The target is a thioredoxin domain-containing protein from leotiomyceta.

Target sequence: MLTAALSVRRPDDFHTYQLLSSSARTPLITLWTTSWCGTCRVVAPLIRSIVESGVGEAEGGVAYCTVEFDAPDVMGGGLGMTYMISSIPTLLSFDNQEAQIQTKVHDAKKLADRAFLEEWIRTEARRHGQRGGGGSGGVFGGLFGGFK

Starting nanobody, numbered sequentially along the chain: QVQLVESGGGLVQAGDSLRLSCAASGRTSDIMVSAWFRQAPGKEREFVAAITRLDGRTYYADSVRGRFTISKDNAKNTVNLRMNSLKSEDTAIYYCAAVGHLNLDLISTPDNYDYWGQGTQVTVSS

Here is the predicted structure of the unmutated complex.
């Protein structure tokens, strides 16, 4: 899992991660943050800890990134408006590059609840239930074009 | 983590103006929303105004819109409430509040706020 290296500050990076996620048939979960958000200081490391511990791998795995809502290119590129991000922090999943609005989480109490986050991540990981011949042996882990 | 201290309360006459200040200390970089609430004797705590850090948008209870102005002084780490055209109904203890997330659905809800000051009394006589 490359959680710390996947901090989106530019729309081009966001689109690249979307393409990688869809090619791997692995949902991309995104945490929308700002540099001066006190609740994000609790939520971001909690989600990273859960993902790094392997939660969701049995269900198909997830890719994870943070999006810096207050980065100039993110604000100027309109990503927050495109995905209707009206709360900080917000947790939003993308499956095959489509935003999963119905499971979007912006309730600070839920975002700080480890048990809730673990089940949410497992649920999102199941979105790619069928991978054909690829992806099931490791999220972004090099089984592109493999069996399954 | 964050401490908030209100100042500027006092006794004034109806029609007067008053300015409240809320000084923030500690990990003030954690604050995304600052707000003022008030509580009159025997009543529930009532939302007055809020200001968001992201874009500086302001929100007001209908009872104070047009008379009160919330503002932020980033250099002094203070949030101010300028209260004009004060009425006896404005008599209350005024509380500064803050929280480290932005959720507009809960902006006027006291339980949304994690940090509170001790309160400052405002008394408006006729």

Every structure and every effect on binding described here comes from computation, not experiment.

Does changing the binder's His101 to Asn and Leu102 to Phe, both in CDR3, improve on the starting design? No, predicted binding is worse. His101 hydrogen-bonds to target Thr39 and rests against Thr39 and Ala108, while Leu102 makes a backbone hydrogen bond with target Ile88. The variant has no reliable pose, and neither edit can be blamed individually.

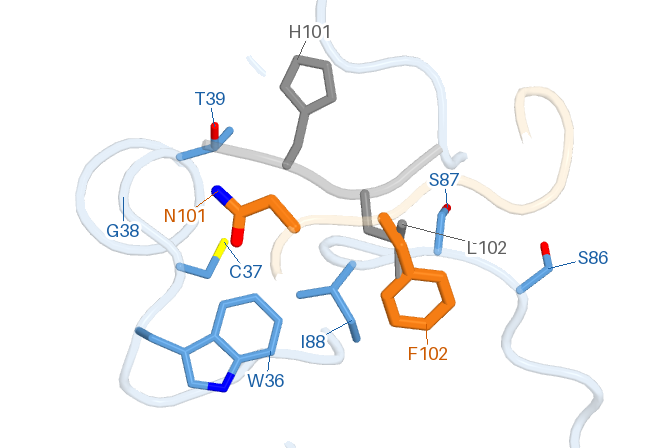
His101 to Asn and Leu102 to Phe near target Thr39 and Ile88, with old side chains gray, new ones orange and target residues blue. In every panel, a dashed line is a polar contact in that particular model; the text goes by what most predictions agree on, which may be fewer bonds.

How does Asn103 to Asp, in CDR3, compare with the starting design? It comes out ahead in predicted affinity. Asn103 only grazes target Ser87 and His106, whereas Asp103 hydrogen-bonds to His106, plausibly because a carboxylate is a stronger acceptor than an amide. This design becomes the incumbent.

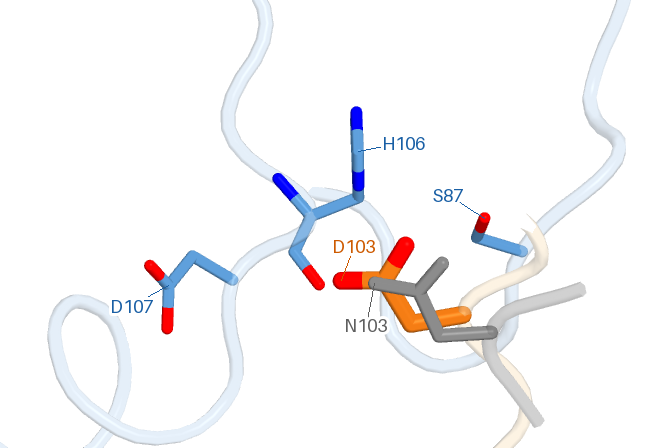
Asn103 to Asp beside target Ser87 and His106.

What follows from Ser29 to Met and Met32 to Ala, both in CDR1? Predicted binding is greatly reduced. Ser29 just brushes target Trp36, but Met32 lies against target Trp36, Cys37 and Ile88. No dependable pose remains, perhaps because alanine leaves that hydrophobic patch uncovered.

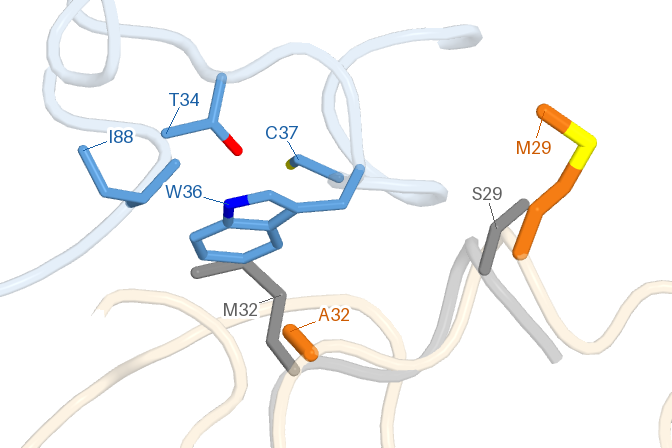
Ser29 to Met and Met32 to Ala near target Trp36, Cys37 and Ile88.

Is Met32 to Ala with Leu54 to Phe, in CDR2, predicted to strengthen or weaken binding? It is predicted to weaken it sharply. Leu54 sits against target Trp36 and Phe69, and the variant cannot be placed with confidence. Suspicion falls on Ala32, shared with the previous step, though it is not tested alone.

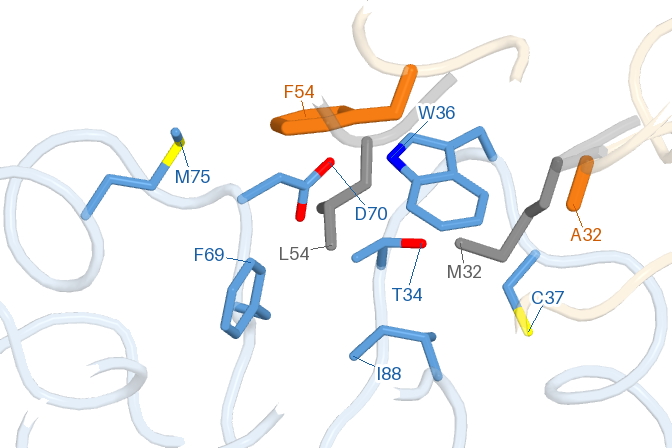
Met32 to Ala and Leu54 to Phe near target Trp36, Phe69 and Ile88.

Is Gly100 to Asp, in CDR3, an improvement over the incumbent? No, it is a large predicted setback. Gly100 hydrogen-bonds through its backbone to Gly38 and Thr39 in a target helix, and with Asp there is no credible pose. Such a close approach probably leaves no room for a side chain.

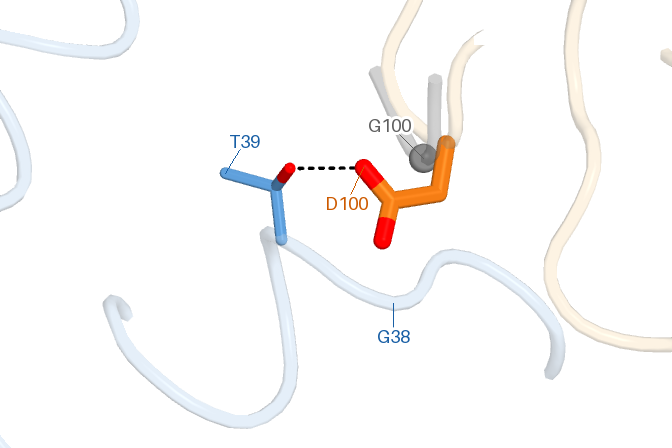
Gly100 to Asp beside target Gly38 and Thr39.

How does combining Met32 to Ala with Gly100 to Asp compare? It falls far short of the incumbent's predicted affinity. The edits disturb both the packing on target Trp36, Cys37 and Ile88 and the approach to Gly38 and Thr39, and the pose is unresolved. Asp100 alone could account for this.

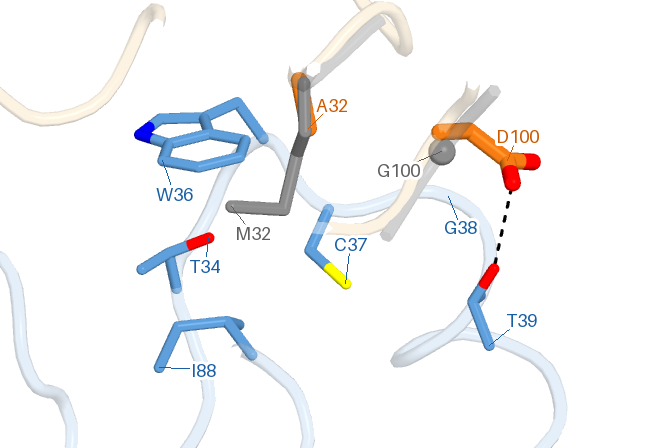
Met32 to Ala and Gly100 to Asp near target Trp36, Gly38 and Thr39.

What is the consequence of Ser29 to Met with Leu54 to Phe? Predicted binding is enhanced. Met29 lies against target Trp36, which serine hardly reached, and forms a backbone hydrogen bond with Cys37. Phe54 keeps leucine's contacts with target Trp36 and Phe69 and adds Asp70, while binder Met32 gains contact with target Thr34. Larger nonpolar side chains seem to suit this aromatic surface, though the credit cannot be divided. Both edits join the incumbent, and their earlier failures now point more firmly to Ala32.

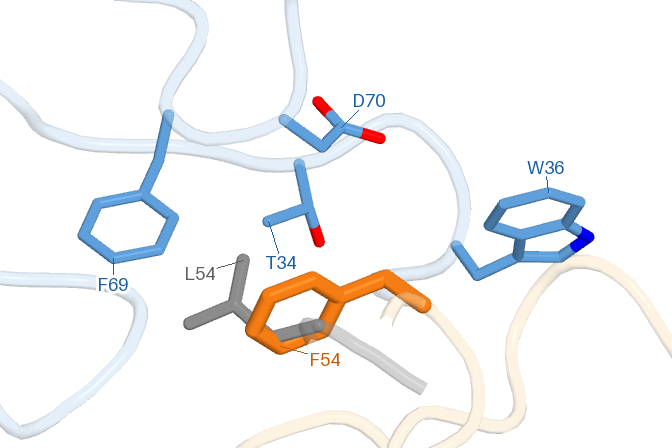
Leu54 to Phe near target Trp36, Phe69 and Asp70, with the old binder laid onto the new pose.

Should Met32 to Ala with Leu102 to Phe strengthen or weaken binding? The pair is predicted to strengthen it. Ala32 gives up methionine's packing on target Thr34, Cys37 and Ile88, only skimming Trp36 and Cys37. Phe102, however, retains the backbone bond to Ile88 and adds packing along target Ser86, Ser87 and Ile88. Binder Asp103 now hydrogen-bonds to Ser87, and binder Leu104 gains a backbone bond to Ser86. The ring may take over the covering of Ile88 while alanine makes room, which would explain why Ala32 fares badly alongside Leu102. Both edits are carried forward.

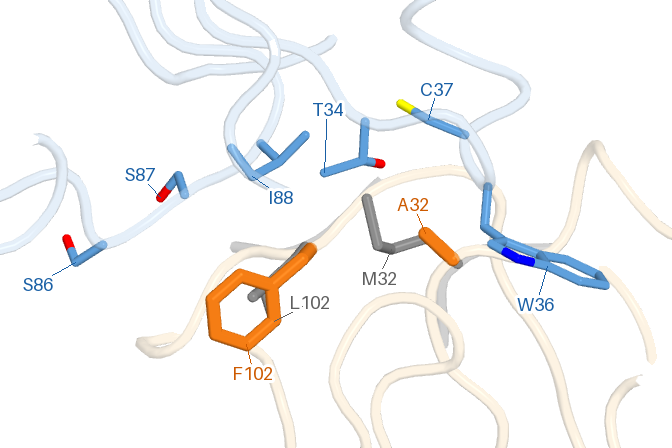
Met32 to Ala and Leu102 to Phe near target Trp36, Ser87 and Ile88.

Does reverting Phe102 to Leu and Asp103 to Asn improve on the incumbent? No, the prediction is much worse. The edits remove the ring lying along target Ser86 to Ile88 and the carboxylate bonded to Ser87, leaving no trustworthy pose. Ala32 is again paired with Leu102, although Asn103 may also contribute.

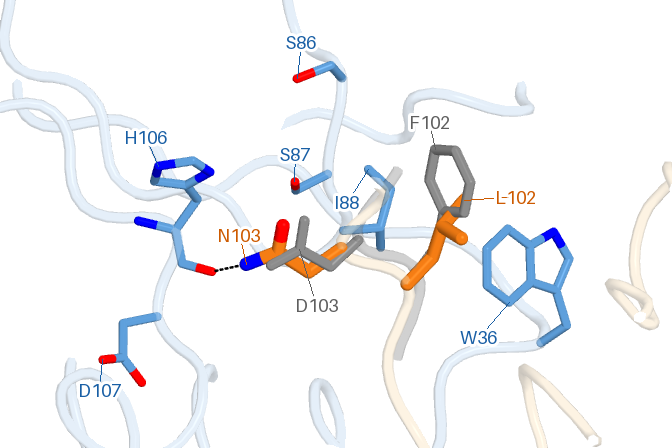
Phe102 to Leu and Asp103 to Asn near target Ser86, Ser87 and Ile88.

How does Leu104 to Lys, in CDR3, compare? Its predicted affinity is far below the incumbent's. The backbone bond to target Ser86 disappears, and lysine finds no lasting contact. Binder Ala32 and Phe102 settle against target Trp36, but binder Met29 loses its hold on Trp36 and Cys37, and binder Arg27 its packing on target Arg41. Leucine may help shape the loop, since replacing it affects even CDR1.

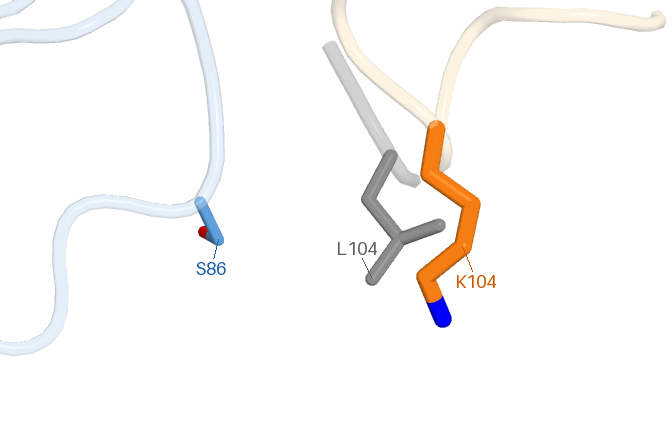
Leu104 to Lys beside target Ser86.

What do Arg27 to Ala and Asp30 to Ile, both in CDR1, do to binding? They reduce it steeply in the prediction. Arg27 lies against target Arg41 despite their like charges. Asp30 forms a salt bridge with Arg41 and both touches and backbone-bonds to target Gly38. The variant has no convincing pose. Losing the salt bridge may outweigh any relief from repulsion, but the edits are not separated.

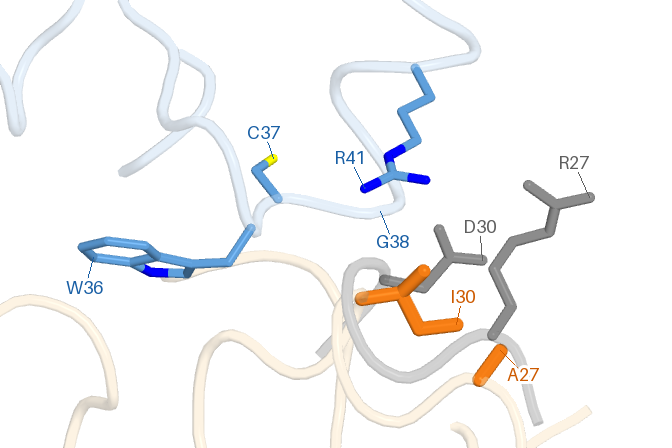
Arg27 to Ala and Asp30 to Ile near target Gly38 and Arg41.

Would Gly100 to Arg with Asp103 to Asn strengthen or weaken binding? It is predicted to weaken it greatly. Arginine puts bulk where glycine meets target Gly38 and Thr39, and asparagine removes the charge facing Ser87. The pose becomes uncertain, consistent with crowding at position 100, though either edit could matter.

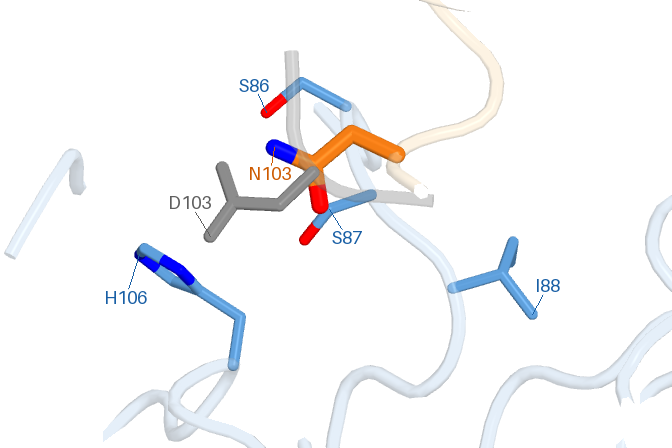
Asp103 to Asn near target Ser87 and His106.

Is Asp103 to Asn with Asn112 to Tyr, also in CDR3, an improvement? No, predicted binding drops a long way. Asn112 has no stable target contact, whereas Asp103 touches and hydrogen-bonds to target Ser87. No firm pose emerges. The result fits the earlier preference for aspartate, but tyrosine could also disturb the loop.

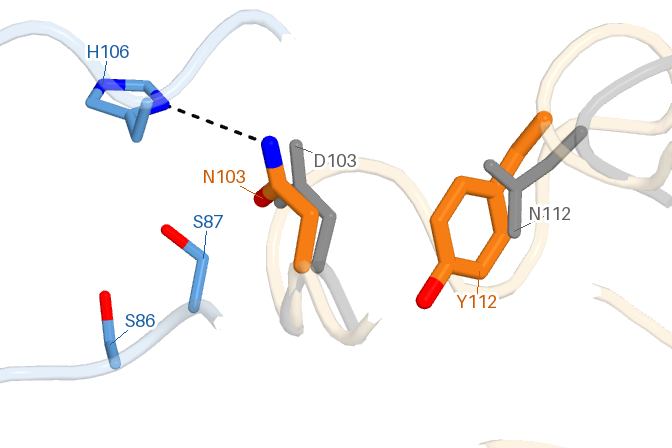
Asp103 to Asn and Asn112 to Tyr, with target Ser86, Ser87 and His106.

How does Arg27 to Gly with Gly100 to Arg compare with the incumbent? It trails badly in predicted affinity. One edit removes the side chain against target Arg41, the other adds one beside Gly38 and Thr39, and the binder cannot be reliably placed. Every replacement tried for Gly100 fares poorly, so this reveals little about position 27.

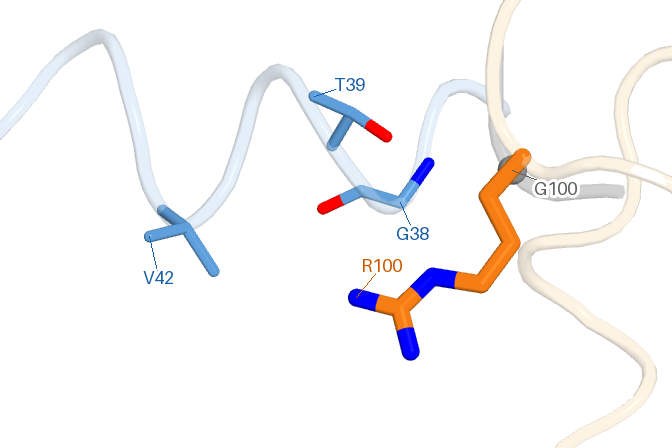
Gly100 to Arg near target Gly38, Thr39 and Val42.

What results from Arg27 to Tyr with Ala32 to Ile? Predicted binding is much reduced. Arg27 contacts target Arg41, while Ala32 only skims Trp36 and Cys37. Branched isoleucine might crowd binder Phe102, but without a reliable pose the contacts cannot settle the cause.

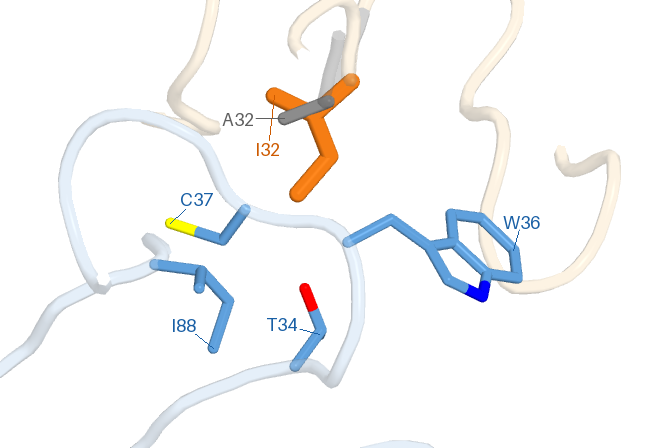
Ala32 to Ile near target Trp36, Cys37 and Ile88.

The best design overall carries Ser29 to Met, Met32 to Ala, Leu54 to Phe, Leu102 to Phe and Asn103 to Asp. Its predicted binding is far better than the starting nanobody's, and its interface is modelled with confidence.

Final sequence: QVQLVESGGGLVQAGDSLRLSCAASGRTMDIAVSAWFRQAPGKEREFVAAITRFDGRTYYADSVRGRFTISKDNAKNTVNLRMNSLKSEDTAIYYCAAVGHFDLDLISTPDNYDYWGQGTQVTVSS

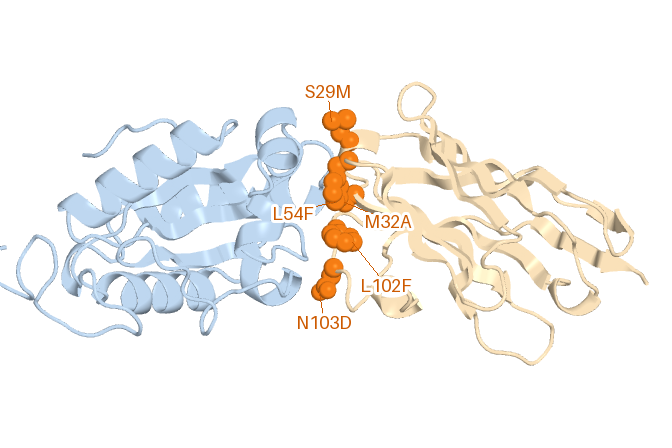
The whole final complex, with the target pale blue, the binder pale orange and side chains that differ from the start as orange spheres.

The predictions favor a binder that surrounds target Trp36, here with Met29, Arg53, Phe54 and framework Asn74, using large nonpolar side chains at 29 and 54. At the target helix bearing Gly38, Thr39 and Arg41, they favor binder Gly100 for close backbone bonding, and the best design keeps His101 against Thr39 and Asp30 as a counter-charge to Arg41. Along the target loop from Ser86 to Ile88, they favor an aromatic ring at binder position 102 paired with a small residue at 32, a carboxylate at 103 and leucine at 104.

They disfavor a side chain at 100, lysine at 104, asparagine at 103 and Ala32 without Phe102. Arg27 looks replaceable because of its charge, but it is only ever edited alongside another residue, and none of those variants is predicted to help.